# Designing a helical minibinder against a DUF4164 domain-containing protein

The target is a DUF4164 domain-containing protein from Rhodospirillales, and the binder is an 89-residue helical minibinder.

Target sequence: MERINGAMERLEQAIARLESAAESGEPSDELRAELAQARRDYAELSKVTGEIGEKLNNAIGRLKFVLDS

Starting binder sequence: MSKEEKIKEFKEVIEEMEGLLEILDFLIESLAKDKKRVEKIYQKYPDYIEKYGTFGKLEKLYNRLKNTRKILIEKKEEAEEALAEAEEE

The two are predicted to dock like this:
């Protein structure tokens, strides 16, 4: 949970900075750095989402085993 | 498995699924807001889509989470029905 919350906060901050840069019309080195960070945050969230899917599949397997017992 | 063991397992699976659902609902809500913000930027400045491409993947992540939530709800309901039947004696 804390890892997910931290990654989400960083992504939201990067989006907010992209919005500011878009309004100013300035593609700066700071915007590029923020977008690079956003790509890393997205990759982390995608990995965590896969882990949630694996945990769900394991829980489904436990459910099936109990039903078949 | 004894009846009592099955009831315990159903309850544990349901609890785990409820915990995962809470995480999924938080992520889905946060990403919906972020997706909307990114979409406004790309409508206003379409060149950013091709230049910075990163936030196009946000839609894909959002859809993965929604699909995972759908599957979770279906299986959690199945577990809840099984628990209710096991407790009805």

The target offers a mostly helical surface. Nonpolar residues such as Ile4, Met8, Ile15, Leu18, Ile52, Leu56, Leu63 and Val66 run along it, with charged residues such as Glu12, Glu19 and Arg62 among them. The binder's long first helix covers much of this surface. In the starting model, its Phe10 sat against target Leu63, Val66 and Leu67, while its Glu9, Glu12 and Glu16 formed salt bridges with target Arg62. Further along, binder Arg37 paired with target Glu19. The binder's third helix added Leu61, near target Tyr42 and Leu45, and Leu72, against target Leu56.

Both the structures and the rankings here were computed, not measured in a laboratory. Each step altered the incumbent, the best design so far, and was compared with it.

## Step 1: V13I + Y45L

The first step paired V13I, in the binder's first helix, with Y45L, in the loop after it. The pair ranked better than the starting design and became the incumbent. Val13 had touched target Arg62; the longer Ile13 also reached Leu63. Tyr45 had packed on target Ala22 and hydrogen-bonded to its backbone, whereas Leu45 sat only loosely near Ala22 and Leu31. The extra nonpolar contact at position 13 may have helped, but the two swaps were never separated.

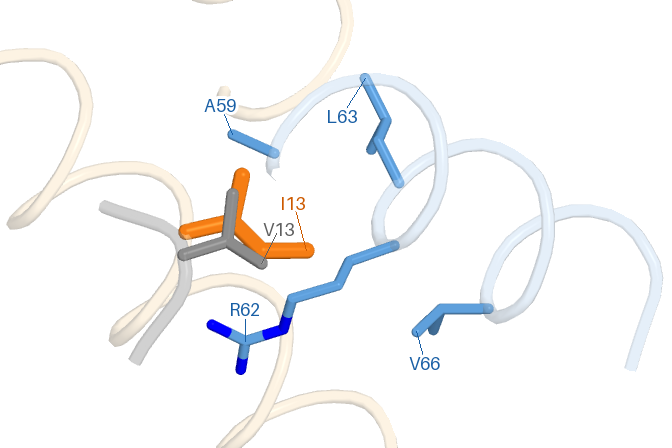
V13I beside target Ala59, Arg62, Leu63 and Val66, with the old side chain in gray, the new one in orange and the target's residues in blue. Only one of the repeated predictions is pictured each time, with dashes for its possible hydrogen bonds; some don't hold up in repeat predictions, and the text doesn't count them.

## Step 2: T68D

This swap put an acidic residue in the binder's third helix. Predicted affinity increased, and T68D was carried forward. Thr68 had only grazed target Leu56, and Asp68 made similarly light contact with Gly53 and Leu56. Elsewhere, binder Arg64 lost a hydrogen bond to target Ser46. These contacts do not explain the gain.

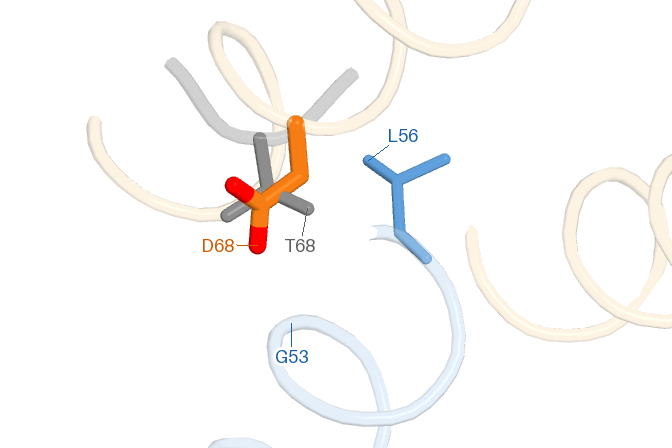
T68D beside target Gly53 and Leu56.

## Step 3: F10Y + E50A

F10Y changed a first-helix residue at the interface, and E50A a second-helix residue away from it. The pair ranked level with the incumbent, which stayed in place. Tyr10 kept all of Phe10's partners: target Leu63, Val66 and Leu67. Neither Glu50 nor Ala50 had a steady target contact. Tyrosine keeps the aromatic ring and adds a hydroxyl, which probably explains why the packing survived.

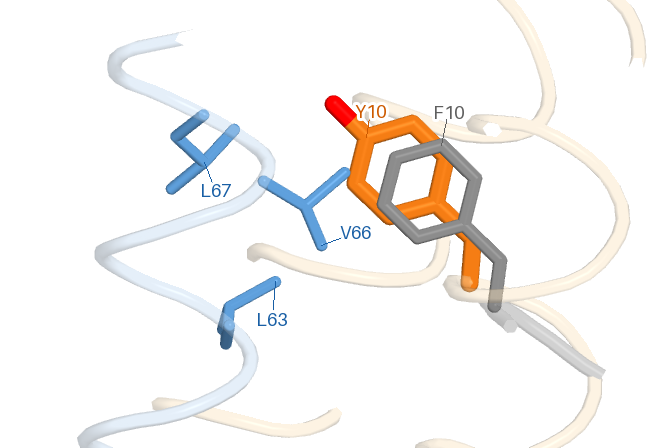
F10Y beside target Leu63, Val66 and Leu67.

## Step 4: L24V + F55I

Here two nonpolar residues were exchanged for smaller ones, L24V in the first helix and F55I in the third. Predicted affinity was lower, so the incumbent stayed. Leu24 had packed on target Ile52, which Val24 only skimmed. Phe55 had lain against target Leu18, Leu35, Ala38 and Tyr42; Ile55 held none of them steadily. The lost nonpolar bulk may have contributed, though the step cannot say which swap mattered more.

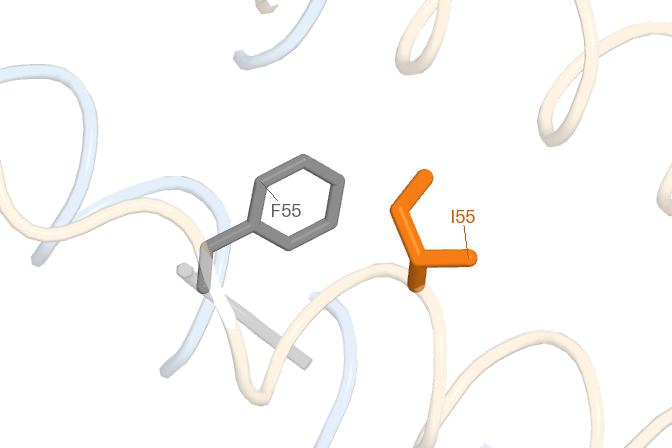
F55I, with the old binder laid onto the new pose; no target residue is close enough to be drawn.

## Step 5: F10Y + I23A

F10Y returned, this time with I23A, also in the first helix. The result was a tie, and the incumbent was kept. Tyr10 again held target Leu63, Val66 and Leu67. Ile23 had packed on target Met1 and Ile52, while the much smaller Ala23 was only loosely near them and Ile4. Binder Phe26 picked up contact with Ile4, which may have offset part of that loss.

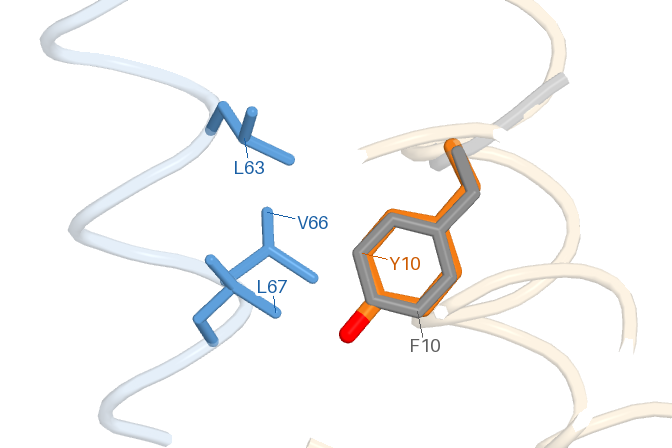
F10Y beside target Leu63, Val66 and Leu67.

## Step 6: E16F + I41L

Both swaps fell in the first helix: E16F replaced an acid with an aromatic, and I41L exchanged one nonpolar residue for another of the same size. Predicted affinity was essentially unchanged, and neither swap was adopted. Glu16 had been loosely placed near target Lys55, Ala59 and Arg62; Phe16 packed on Lys55 and Ala59. Leu41 kept Ile41's contacts with target Leu18 and Glu19, as its similar size and polarity would suggest.

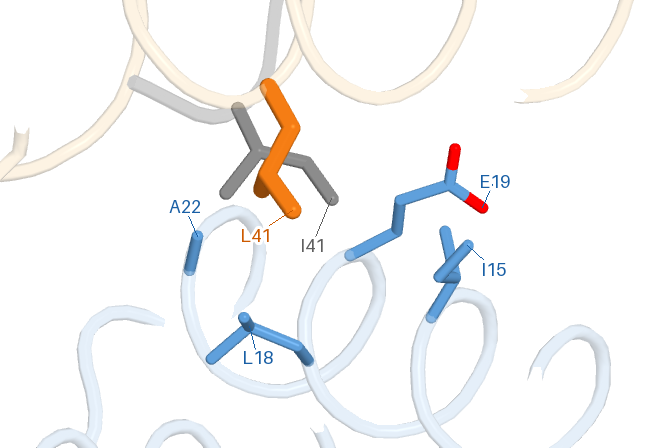
I41L beside target Ile15, Leu18, Glu19 and Ala22.

## Step 7: F10Y

This step tested F10Y by itself. It ranked about the same as the incumbent, which still stood. The new ring packed on the same three target residues, Leu63, Val66 and Leu67. With no second swap to blur the picture, phenylalanine and tyrosine look interchangeable here in the predictions, presumably because both offer an aromatic ring.

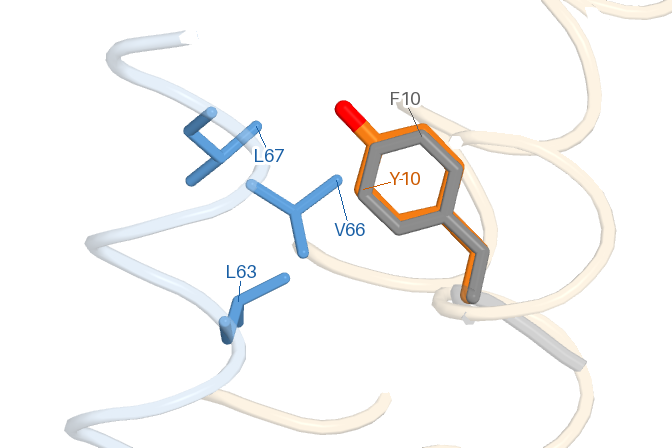
F10Y as a single swap, beside target Leu63, Val66 and Leu67.

## Step 8: L20N

L20N replaced a nonpolar first-helix residue with a polar one. Predicted affinity barely moved, and the incumbent was retained. Leu20 had packed on target Lys55 and Leu56, but Asn20 came only loosely near Lys55. The binder's Tyr52 also lost a hydrogen bond from its backbone to target Arg39. The contacts alone would suggest a cost, so they leave the tie unexplained.

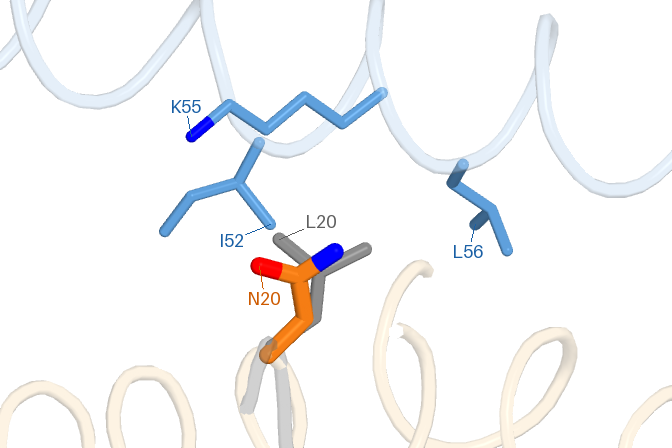
L20N beside target Ile52, Lys55 and Leu56.

## Step 9: F55L + R64N

Two third-helix positions changed together, F55L and R64N. The design ranked on a par with the incumbent and was not carried forward. Leu55 lost Phe55's packing on target Leu18, Leu35, Ala38 and Tyr42. Arg64's side chain had hydrogen-bonded to the backbone of target Ser46 and to Thr49, and Asn64 made no steady contact. Why losing so much cost so little is unclear, and it cautions against blaming step 4 on position 55 alone.

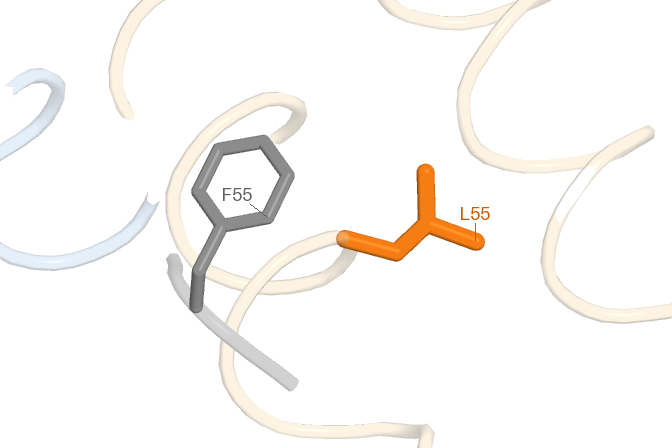
F55L, with the old binder laid onto the new pose; no target residue is close enough to be drawn.

## Step 10: D34Y + R37V

This step removed two charges from the first helix through D34Y and R37V. It ranked worse, leaving the incumbent unchanged. Asp34 had sat near target Glu12, a like charge, while packing on it and Ile15. Tyr34 packed on target Leu11, Ile15, Leu18 and Ala38, and its side chain hydrogen-bonded to Ala38's backbone. Val37 packed on Leu18 and Glu19 but could not keep Arg37's salt bridge with Glu19. The binder also shifted in its pose. Losing that charge pairing may have outweighed the new contacts, though the swaps were not tested apart.

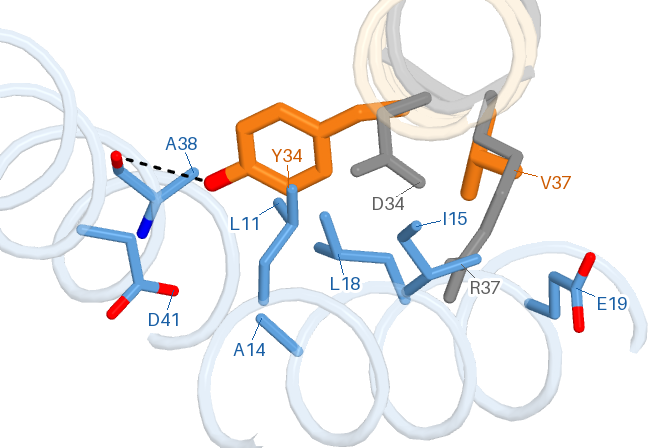
D34Y and R37V, with the old binder laid onto the new pose, near target Leu11, Ala14, Ile15, Leu18, Glu19, Ala38 and Asp41.

## Step 11: E12D + I13V

E12D shortened an acidic side chain, and I13V restored the starting residue at position 13. There was no real change in rank, so the incumbent kept both original residues. Glu12 had a salt bridge with target Arg62, which the shorter Asp12 only approached. Val13 still touched Arg62 but lost Leu63. Binder Met1 gained contact with target Phe65, perhaps a partial compensation.

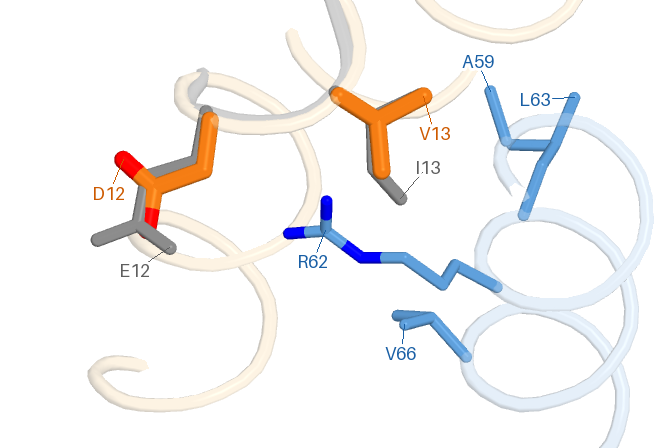
E12D and I13V beside target Ala59, Arg62, Leu63 and Val66.

## Step 12: L72Y

In the third helix, L72Y exchanged a nonpolar side chain for a larger aromatic one. Predicted affinity decreased, and Leu72 stayed. Leu72 had packed on target Leu56. Tyr72 gained much more locally: packing on Gly53, Leu56 and Ile60, plus side-chain hydrogen bonds to Gly53's backbone and to Asn57. Meanwhile, binder Glu9 and Glu12 lost their salt bridges with target Arg62, and Leu24 lost Ile52. The larger side chain may have disturbed these neighbors.

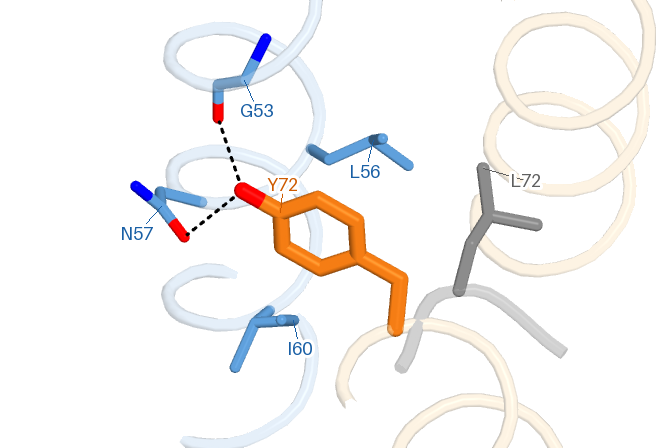
L72Y beside target Gly53, Leu56, Asn57 and Ile60.

## Step 13: E16D + T54L

E16D shortened an acid in the first helix, while T54L placed a nonpolar residue at the start of the third. The pair ranked better and became the new incumbent. Asp16 formed a salt bridge with target Arg62, which Glu16 had only neared, although binder Glu9 and Glu12 lost theirs. Thr54 had been loosely near target Leu35 and Arg39; Leu54 packed on Ala38. Better nonpolar contact at position 54 may have contributed, but the swaps arrived together.

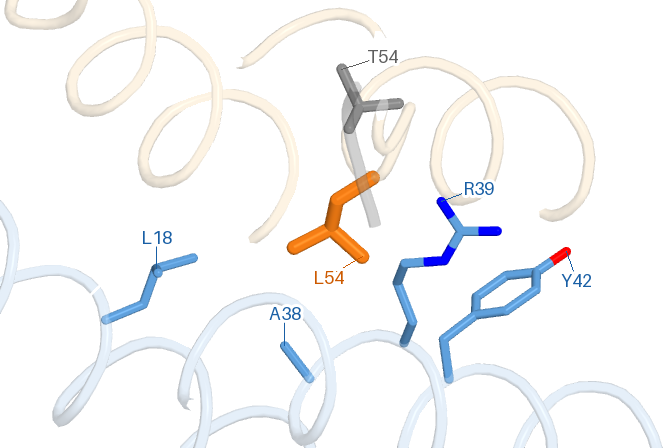
T54L beside target Leu18, Ala38, Arg39 and Tyr42.

## Step 14: L54Y

Position 54 changed again, now to tyrosine. L54Y ranked far worse, and the incumbent kept Leu54. Tyr54 actually touched more of the target, packing on Ala38, Arg39 and Tyr42. However, binder Pro46 and Tyr48 both lost target Pro27. The bulkier ring may have fitted poorly, but the contacts do not account for so large a drop.

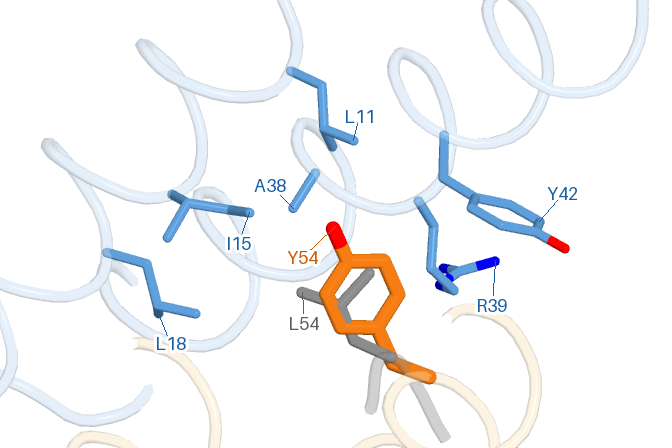
L54Y beside target Leu11, Ile15, Leu18, Ala38, Arg39 and Tyr42.

## Step 15: L54G + L61V

Two third-helix leucines were reduced in size, L54G and L61V. Predicted affinity was much lower, and the incumbent remained. Gly54 lost the packing on target Ala38 and came only loosely near Arg39 and Tyr42. Val61 kept Tyr42, lost Leu45, and packed on Ser46 and Thr49. Glycine has no side chain to fill the space, a likely part of the problem, though L61V was never tested separately.

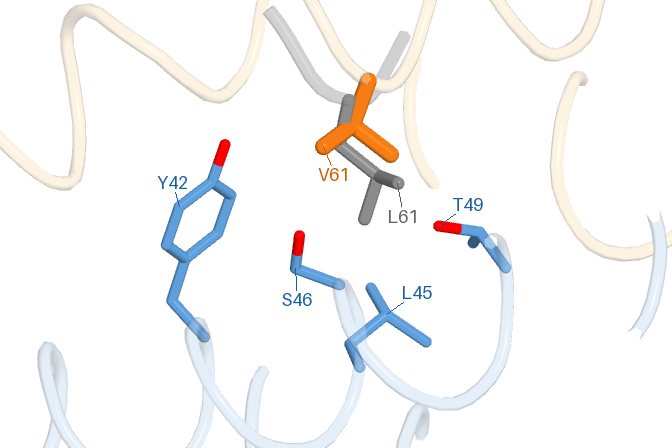
L61V beside target Tyr42, Leu45, Ser46 and Thr49.

## Step 16: K76L + E80Q

Both swaps removed charges from the third helix. The pair ranked about equal to the incumbent, which was left as it was. Neither position had a steady target contact before or after, which fits the flat result. Binder Leu45 did lose its packing on target Ala22.

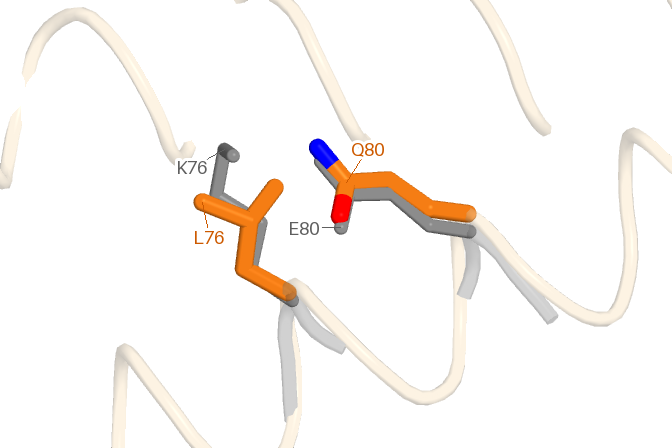
K76L and E80Q; no target residue is close enough to be drawn.

## The final design

The best design was the incumbent from step 13, carrying V13I, E16D, Y45L, T54L and T68D. It ranked far better than the starting design, with a confidently predicted interface.

Final binder sequence: MSKEEKIKEFKEIIEDMEGLLEILDFLIESLAKDKKRVEKIYQKLPDYIEKYGLFGKLEKLYNRLKNDRKILIEKKEEAEEALAEAEEE

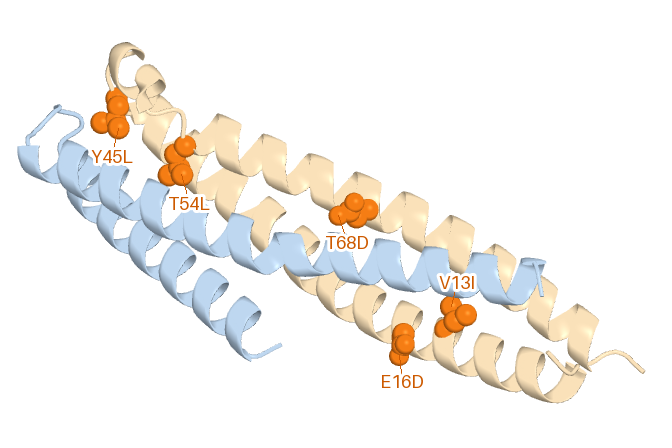
The whole final complex, with the target in pale blue, the binder in pale orange and the side chains that differ from the start as orange spheres.

## What this target wants from a binder

The predictions favor a long first helix with nonpolar residues facing the target's own. Position 10 wants an aromatic ring, and either Phe or Tyr serves. Ile13 came in with a gain, but Val with E12D ranked level, so its advantage is unproven. Positions 20 and 23 look forgiving, although I23A was tried only alongside F10Y.

Charge matters around target Arg62 and Glu19. An acid at position 16 can pair with Arg62, but its value is uncertain: Asp arrived with T54L, and Phe with I41L tied with Glu. Keeping Asp34 and Arg37 is the safer choice, since replacing both ranked worse.

In the third helix, position 54 is the most sensitive one tested. Leu is favored, Tyr is best avoided, and Gly looks poor, with the doubt that it came with L61V. Leu72 is preferred to Tyr, and Asp68 to Thr, for reasons the contacts do not show. Position 55 remains unsettled. The broader lesson is to avoid judging a swap by its new contacts alone: Tyr at 54 and at 72 gained contacts, yet both ranked lower.